# Design review: an antibody Fv against a Bacillaceae FIMAH domain-containing protein

Target, FIMAH domain-containing protein: MKVLVEDFEEAGEFTSDNAAHSLNMHLTAVERFENQEAAEKVINHMNSFKLLLDQQKDNELISENAYETLQSASDILIDQWE

Starting Fv, numbered sequentially along each chain: VH: DVQLQESGPSLVKPSQTLSLTCSVTGDSITDMKSSWIRKFPGNRLEYMGYVHFDGSLAYNPSLKSRISITRDTSKNQYYLDLNSVTTEDTATYYCANDIPQYWGQGTLVTVSA VL: DIVLTQSPATLSVTPGNSVSLSCRASQSVRNYLHWYQQKSHESPRLLIKYATTRNSGIPSRFSGSGSGTDFTLSINSVETEDFGMYFCQQGASTISTFGGGTKLEIK

Co-folded model of the target and the binder:
Amino acid sequence: MKVLVEDFEEAGEFTSDNAAHSLNMHLTAVERFENQEAAEKVINHMNSFKLLLDQQKDNELISENAYETLQSASDILIDQWE
Amino acid sequence: DVQLQESGPSLVKPSQTLSLTCSVTGDSITDMKSSWIRKFPGNRLEYMGYVHFDGSLAYNPSLKSRISITRDTSKNQYYLDLNSVTTEDTATYYCANDIPQYWGQGTLVTVSA
Amino acid sequence: DIVLTQSPATLSVTPGNSVSLSCRASQSVRNYLHWYQQKSHESPRLLIKYATTRNSGIPSRFSGSGSGTDFTLSINSVETEDFGMYFCQQGASTISTFGGGTKLEIK
């Protein structure tokens, strides 16, 4: 998922560098919890990531395309850890 | 699993600064959102603010000029400072993590002349 | 600010009967609506997160429904241990807000 965020950033799908950076900070934490096999923390931090996506969408910081793609990828990852 | 415990004075005089400590065990504050929430007499709950896992802060706008939340990751503690208190700040103060998932036991702080 | 309106303010019920508690938001909070129970002299206890998901260790007689602006907490076959205060909380805003609470008491 971090590669997706970086690709969307390079494509200009965020209105600020801070928006993409905040998403990557969450995904770095999630990656750490995945490596620890800490399923509850993975799910909790992915739900925090989804909230951040919704907030960025509402504040027009993220494109519809990036928003929908990242939300779908988030749902898949949460389902894998449930 | 995660345990949070508030500590600090139970009585503060008007115009003083209210300072509370939350001690966290069972998990690291670098892995969670660390919040302060208070309950007024009459069962009204107010979300005061948080420090997130990455150290980022957010404050309730009604408190923004008076509130400060800090942390010490080496002690696994985070702190509330509320300046210039009045009797209207009398409440039970809770520390809590994430949505919140877990809450401390709460500490009653009375502001009285 | 997003205002959460809980109704009724007080709900009297005989143990064994079922009840529903309402929480209505002044604007959409999507599924970022959480329910808490608080008994006298205790801290709040998370019951339902994200509108419908029971927290770990919460009895199956508790369930949540709704999305957007209209939410319901249902307690099927109320037990004596269930009496106390119930609060909803929206987590959609950077700074959360809480409802005013519903007191569940014995009839």

All structures and binding outcomes described here were computed rather than measured.

## Heavy Asp27 to Glu

For heavy Asp27 to Glu, in CDR-H1, the prediction was far worse binding than the starting design. Aspartate formed a salt bridge with target Lys41, which the longer glutamate kept while also resting against the lysine.

Heavy Asp31, however, lost its own bridge to that lysine as heavy Asp98 gained one, and heavy Asp54 settled against target Met25. The rearrangement around the lysine may have cost more than the added contact was worth.

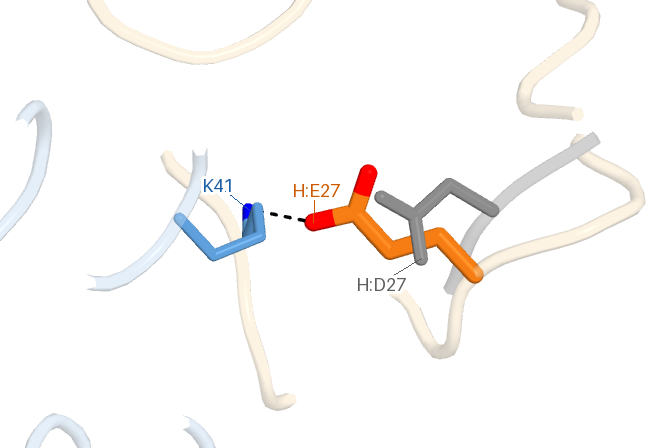
Heavy Asp27 to Glu beside target Lys41, with the old side chain gray, the new one orange and the target blue. Dashes in these pictures mark polar contacts in a single prediction; only those that persist from model to model count as bonds in the text.

## Heavy Phe53 to Ser and light Tyr50 to Phe

Carrying heavy Phe53 to Ser and light Tyr50 to Phe, the Fv was severely impaired in predicted binding relative to the start. The CDR-H2 phenylalanine had lain against target Met25, His26 and His45, and the CDR-L2 tyrosine against target Asn47.

This variant could not be placed reliably on the target. Losing an aromatic ring seemed a likelier cause than losing a hydroxyl, but the mutations were not separated.

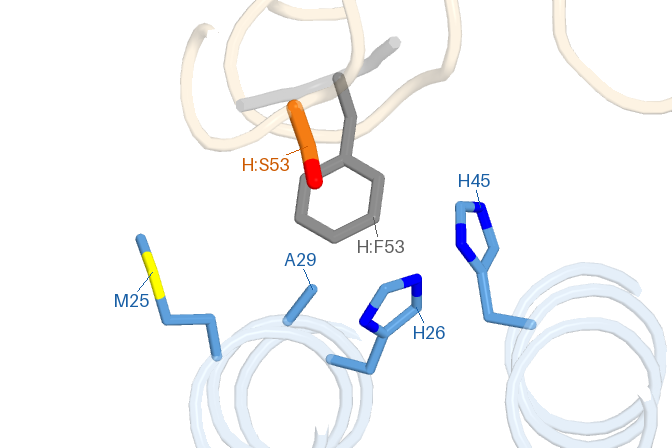
Heavy Phe53 to Ser, with target Met25, His26, Ala29 and His45.

## Heavy Met32 to Glu and light Thr52 to Ser

Heavy Met32 to Glu with light Thr52 to Ser amounted to an upgrade in modelled binding. Neither position, in CDR-H1 and CDR-L2 respectively, touched the target consistently before or after, so the contacts did not explain the gain. The variant became the current lead, and both mutations were carried forward.

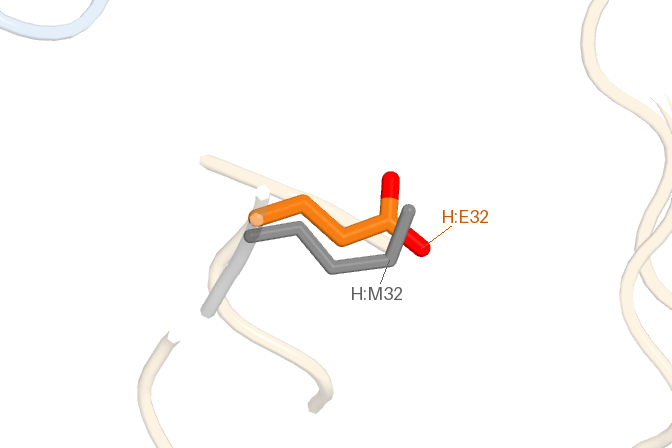
Heavy Met32 to Glu, with no target residue near enough to draw.

## Light Ala92 to Pro

The predicted affinity with light Ala92 to Pro trailed that of the current lead by a wide margin. This CDR-L3 position kept its backbone hydrogen bond to target Gln55, leaving no lost contact to blame. Proline restricts the backbone and may have strained the loop.

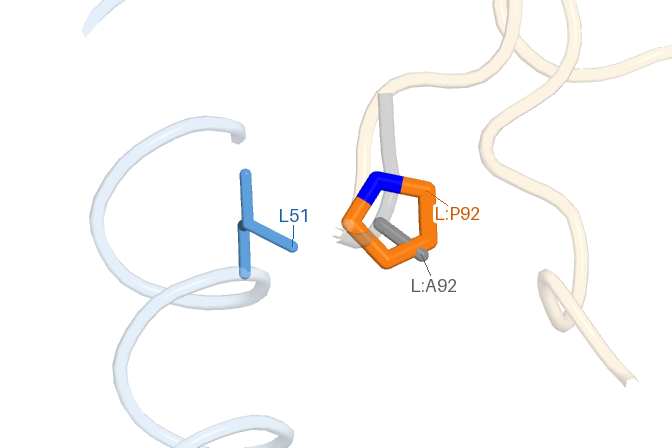
Light Ala92 to Pro near target Leu51.

## Light Arg30 to Tyr

With light Arg30 changed to Tyr, computed affinity worsened. The CDR-L1 arginine had leaned on target Asp54 and formed salt bridges with it and target Asp58. Tyrosine touched both aspartates and hydrogen-bonded to the latter, but offered no positive charge, which this acidic patch probably favored.

New contacts elsewhere did not compensate: heavy Asp54 met target Met25, and heavy Asp98 and Gln101 hydrogen-bonded to target Asn44 and Glu40, respectively.

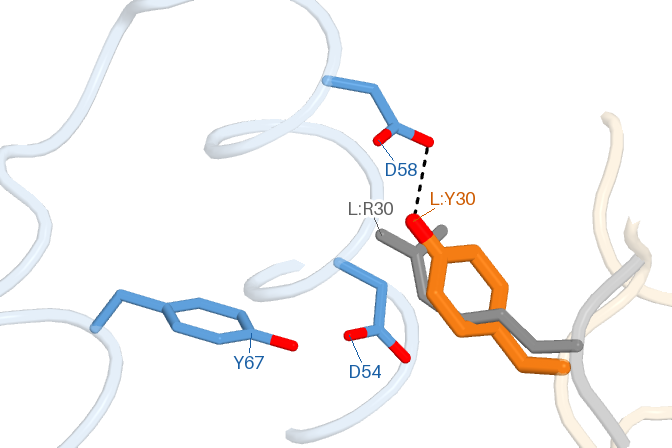
Light Arg30 to Tyr, with target Asp54, Asp58 and Tyr67.

## Heavy Asp54 to Ala

As a result of heavy Asp54 to Ala, predicted affinity decreased. Both side chains at this CDR-H2 position only grazed target Met25, so the contacts gave no clear reason. The aspartate stayed.

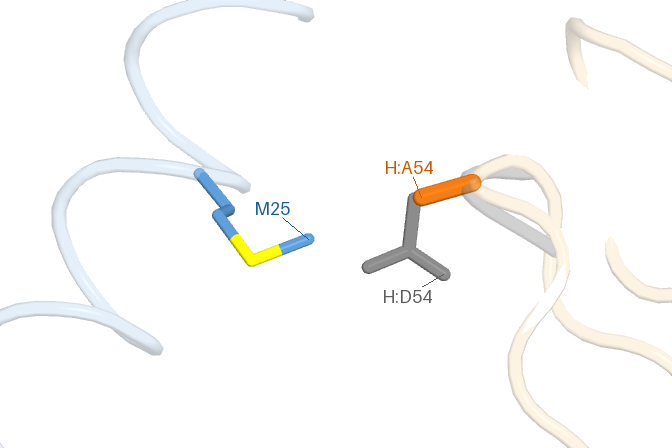
Heavy Asp54 to Ala beside target Met25.

## Light Ala92 to Tyr

For light Ala92 to Tyr, the computed verdict was better binding. The backbone hydrogen bond to target Gln55 survived, while the new side chain lay against that glutamine and hydrogen-bonded to target Asp58. Tyrosine apparently made use of helix surface beyond alanine's reach. This variant became the current lead.

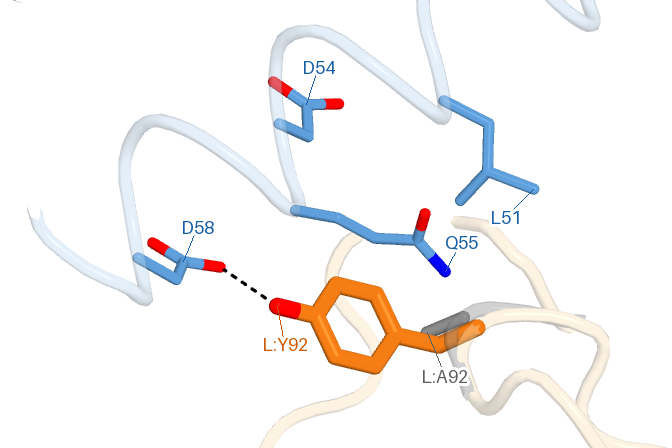
Light Ala92 to Tyr, with target Leu51, Asp54, Gln55 and Asp58.

## Heavy Phe53 to Ser and light Tyr32 to Gln

Carrying heavy Phe53 to Ser and light Tyr32 to Gln, the Fv was expected to bind far more weakly than the current lead. Serine made no lasting contact where phenylalanine had covered target His26, Ala29 and His45.

In CDR-L1, the tyrosine had nestled against target Leu51 and Asp54, hydrogen-bonding to that aspartate and to the backbone of target Lys50 and Leu51. Glutamine retained only the packing against the leucine. Either missing ring could have caused the decline, which a new hydrogen bond from heavy Asp98 to target Asn44 did not prevent.

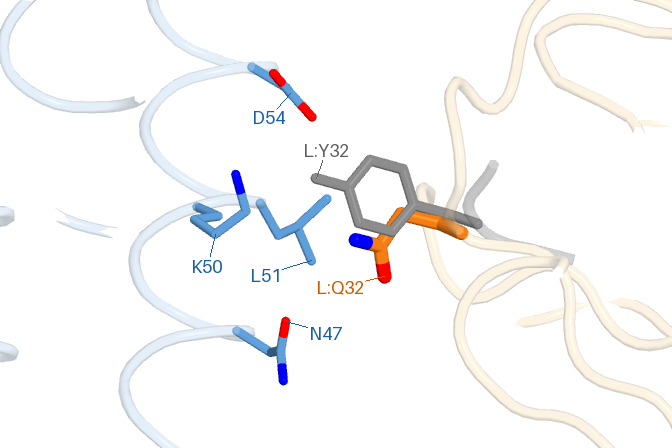
Light Tyr32 to Gln, with target Asn47, Lys50, Leu51 and Asp54.

## Heavy Asp31 to Arg

Heavy Asp31 to Arg was a major downgrade in predicted binding. Arginine preserved this CDR-H1 position's contact with target Phe33 and its backbone hydrogen bond to target His45, but gave up the salt bridges to target Arg32 and Lys41. A positive charge probably sat poorly beside those basic residues. Although heavy Glu32 picked up a bridge to the lysine, heavy Phe53 also lost touch with target His26.

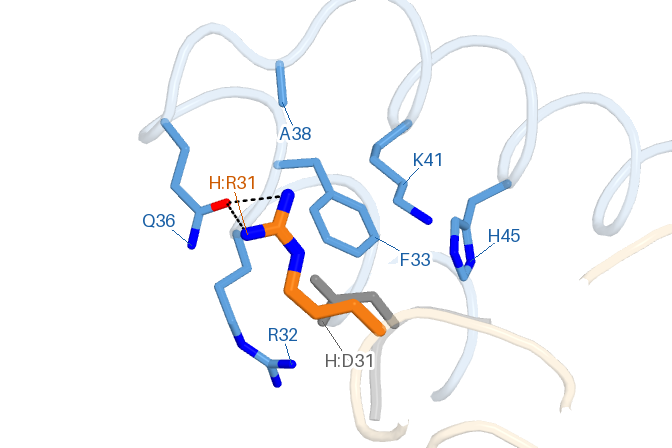
Heavy Asp31 to Arg, with target residues including Arg32, Phe33, Lys41 and His45.

## Heavy His52 to Asp and light Tyr92 to Ala

The modelled affinity with heavy His52 to Asp and light Tyr92 to Ala roughly equalled that of the current lead. The CDR-H2 histidine had only brushed target His26, and aspartate found no stable partner. Alanine kept the backbone hydrogen bond to target Gln55 but lost tyrosine's side-chain contacts with target Gln55 and Asp58.

Since tyrosine had earlier beaten alanine, the heavy mutation may have offset a loss, though the contacts did not show how. Neither mutation was kept.

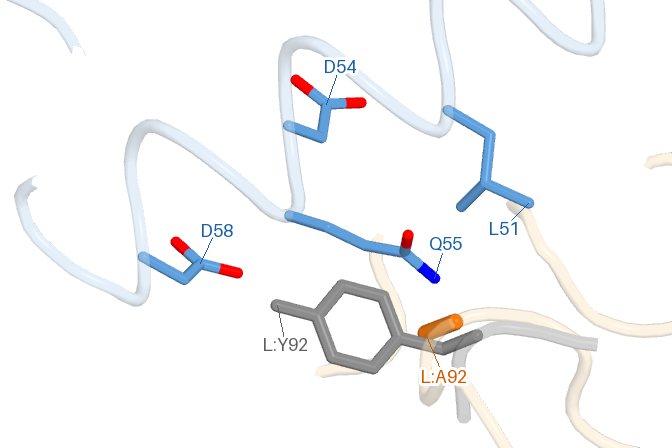
Light Tyr92 to Ala, with target Leu51, Asp54, Gln55 and Asp58.

## Heavy Phe53 to Tyr and light Arg30 to Asn

After heavy Phe53 to Tyr and light Arg30 to Asn, predicted affinity worsened sharply. Tyrosine still met target Ala29 but no longer target His26 or His45, suggesting that its hydroxyl was awkward to accommodate. The short, neutral asparagine replaced salt bridges to target Asp54 and Asp58 with a hydrogen bond to the former. Both changes plausibly contributed.

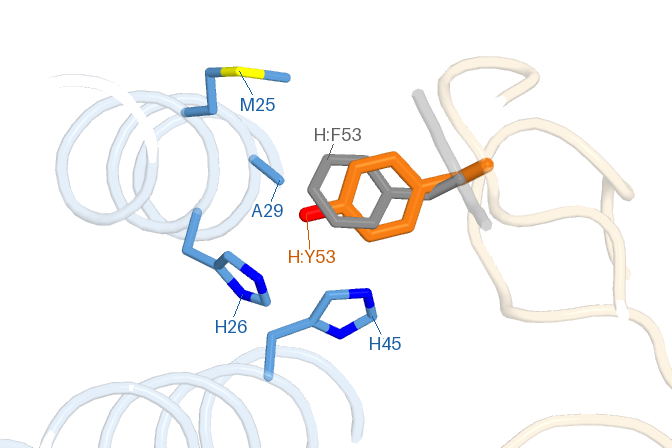
Heavy Phe53 to Tyr, with target Met25, His26, Ala29 and His45.

## Heavy Phe53 to Gln and heavy Asp54 to Asn

As a result of heavy Phe53 to Gln and heavy Asp54 to Asn, computed affinity fell. Glutamine hydrogen-bonded to target His45, in place of the ring's spread across target His26, Ala29 and His45. Heavy Asp54 rested against target Met25 in the current lead, whereas asparagine hardly reached it. A polar bond seemed a poor trade for the lost packing, although each mutation's share was unknown.

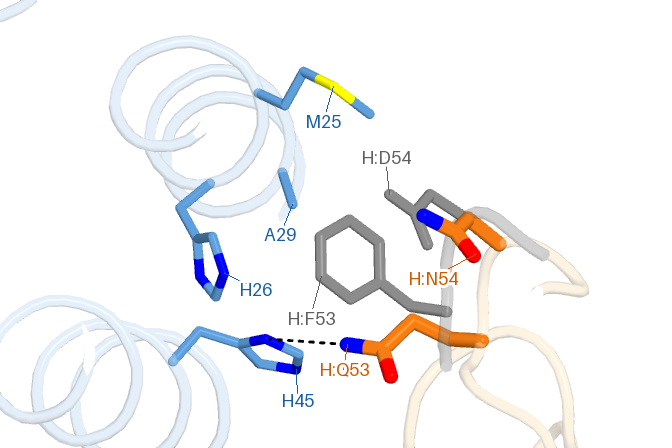
Heavy Phe53 to Gln and heavy Asp54 to Asn, with target Met25, His26, Ala29 and His45.

## Heavy Glu32 to Asn and light Tyr92 to Gln

For heavy Glu32 to Asn with light Tyr92 to Gln, the prediction was worse binding. The heavy position had no consistent target partner in either form. Glutamine held the backbone hydrogen bond to target Gln55, but lacked tyrosine's packing there and its hydrogen bond to target Asp58. That was the visible loss, though removing a negative charge from CDR-H1 could also have mattered.

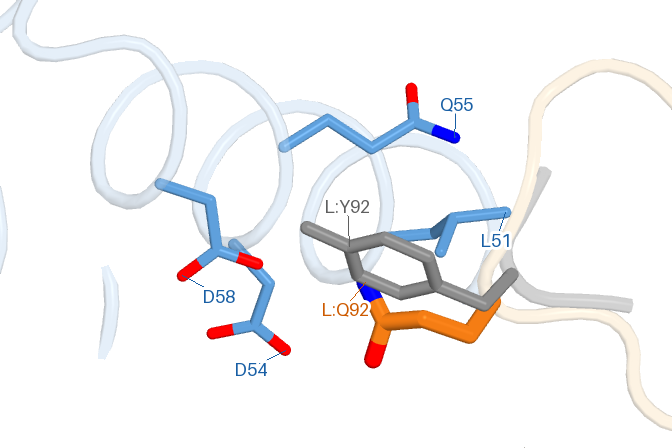
Light Tyr92 to Gln, with target Leu51, Asp54, Gln55 and Asp58.

## Heavy Asp31 to Gln and light Tyr50 to Lys

Carrying heavy Asp31 to Gln and light Tyr50 to Lys, the Fv was greatly impaired in modelled binding. Glutamine kept the contacts with target Phe33 and His45 but could not form salt bridges to target Arg32 and Lys41. On the light chain, lysine exchanged ring contact with target Asn47 for a hydrogen bond. The result fitted a need for negative charge at heavy position 31 without isolating it.

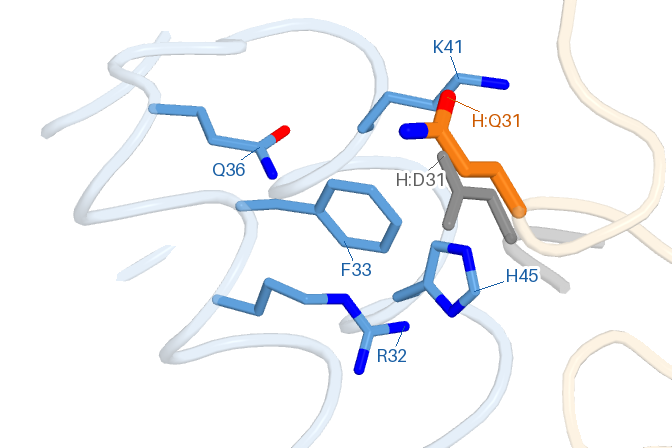
Heavy Asp31 to Gln, with target Arg32, Phe33, Gln36, Lys41 and His45.

## Heavy Asp31 to Tyr and light Tyr92 to Trp

Heavy Asp31 to Tyr with light Tyr92 to Trp was a steep downgrade in expected binding. The heavy tyrosine lay against target Arg32 and Phe33 and kept the backbone bond to target His45, but aspartate's salt bridges were gone. Tryptophan spread over target Leu51, Asp54, Gln55 and Asp58, retaining the backbone bond while losing the hydrogen bond to target Asp58.

Heavy Glu32 also bridged to target Lys41, and heavy Gln101 hydrogen-bonded to target Asn44. Broader contact apparently could not replace the specific polar pairings.

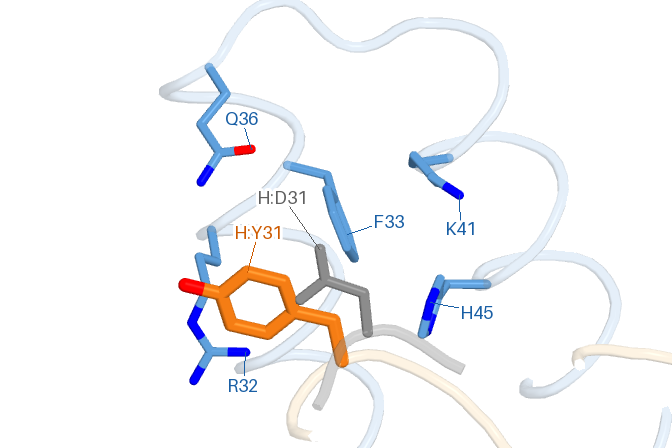
Heavy Asp31 to Tyr, with target Arg32, Phe33, Gln36, Lys41 and His45.

## Heavy Asp27 to Glu and heavy Asp98 to Arg

The predicted affinity conferred by heavy Asp27 to Glu and heavy Asp98 to Arg exceeded that of the current lead. Glutamate again kept the salt bridge to target Lys41 and lay along its side chain. In CDR-H3, aspartate had only skimmed target Asn44, whereas arginine formed a salt bridge with target Glu40. Heavy Glu32 now rested against target Asn44 and hydrogen-bonded to it.

Heavy Asp27 to Glu had fared badly alone, but this time heavy Asp31 kept its bridge to target Lys41. The arginine, the mutations adopted in between, or both may have made the difference. Both new mutations were kept.

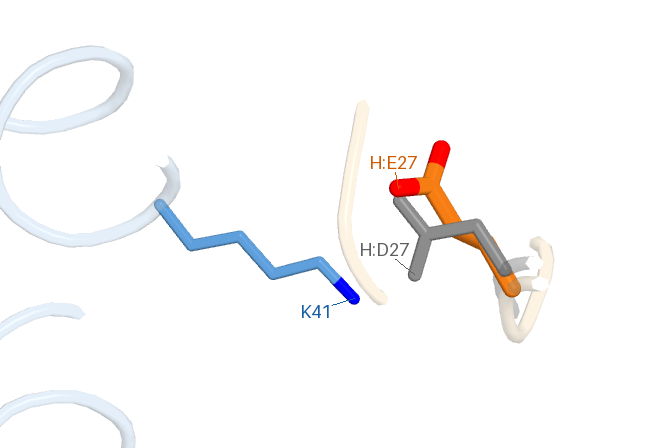
Heavy Asp27 to Glu beside target Lys41.

## The final design and what the target favored

This last variant was the best overall: VH: DVQLQESGPSLVKPSQTLSLTCSVTGESITDEKSSWIRKFPGNRLEYMGYVHFDGSLAYNPSLKSRISITRDTSKNQYYLDLNSVTTEDTATYYCANRIPQYWGQGTLVTVSA VL: DIVLTQSPATLSVTPGNSVSLSCRASQSVRNYLHWYQQKSHESPRLLIKYASTRNSGIPSRFSGSGSGTDFTLSINSVETEDFGMYFCQQGYSTISTFGGGTKLEIK

It carried heavy Asp27 to Glu, Met32 to Glu and Asp98 to Arg, with light Thr52 to Ser and Ala92 to Tyr. Its predicted binding was far better than that of the start, and its interface was modelled with confidence.

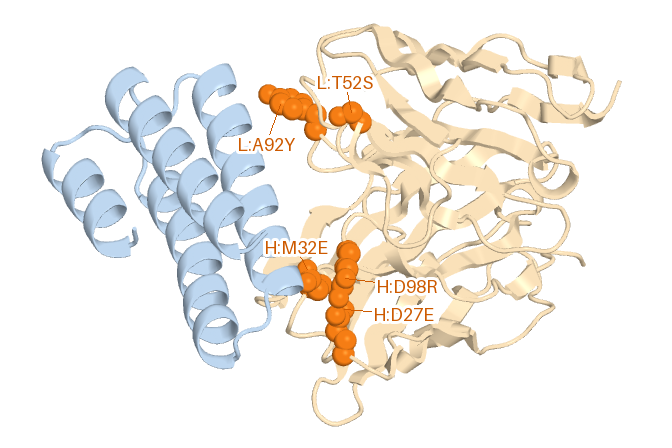
The final complex, with the target pale blue, the Fv pale orange and side chains that differ from the start as orange spheres.

The predictions favored charges matched to each patch of the target's helices: heavy Asp31 against target Arg32 and Lys41, and light Arg30 against target Asp54 and Asp58. Heavy Glu27 and Arg98 extended that pattern at target Lys41 and Glu40, but were supported only as a pair. Heavy Asp54 was preferred to alanine for no evident reason.

They also favored aromatic rings: light Tyr92 by target Gln55 and Asp58 and, judging only from combined mutations, heavy Phe53 across target Met25, His26, Ala29 and His45, and light Tyr32 by target Leu51 and Asp54. They argued against proline at light position 92, polar replacements for heavy Phe53, and giving up the charge of heavy Asp31 or light Arg30, even in return for new contacts elsewhere.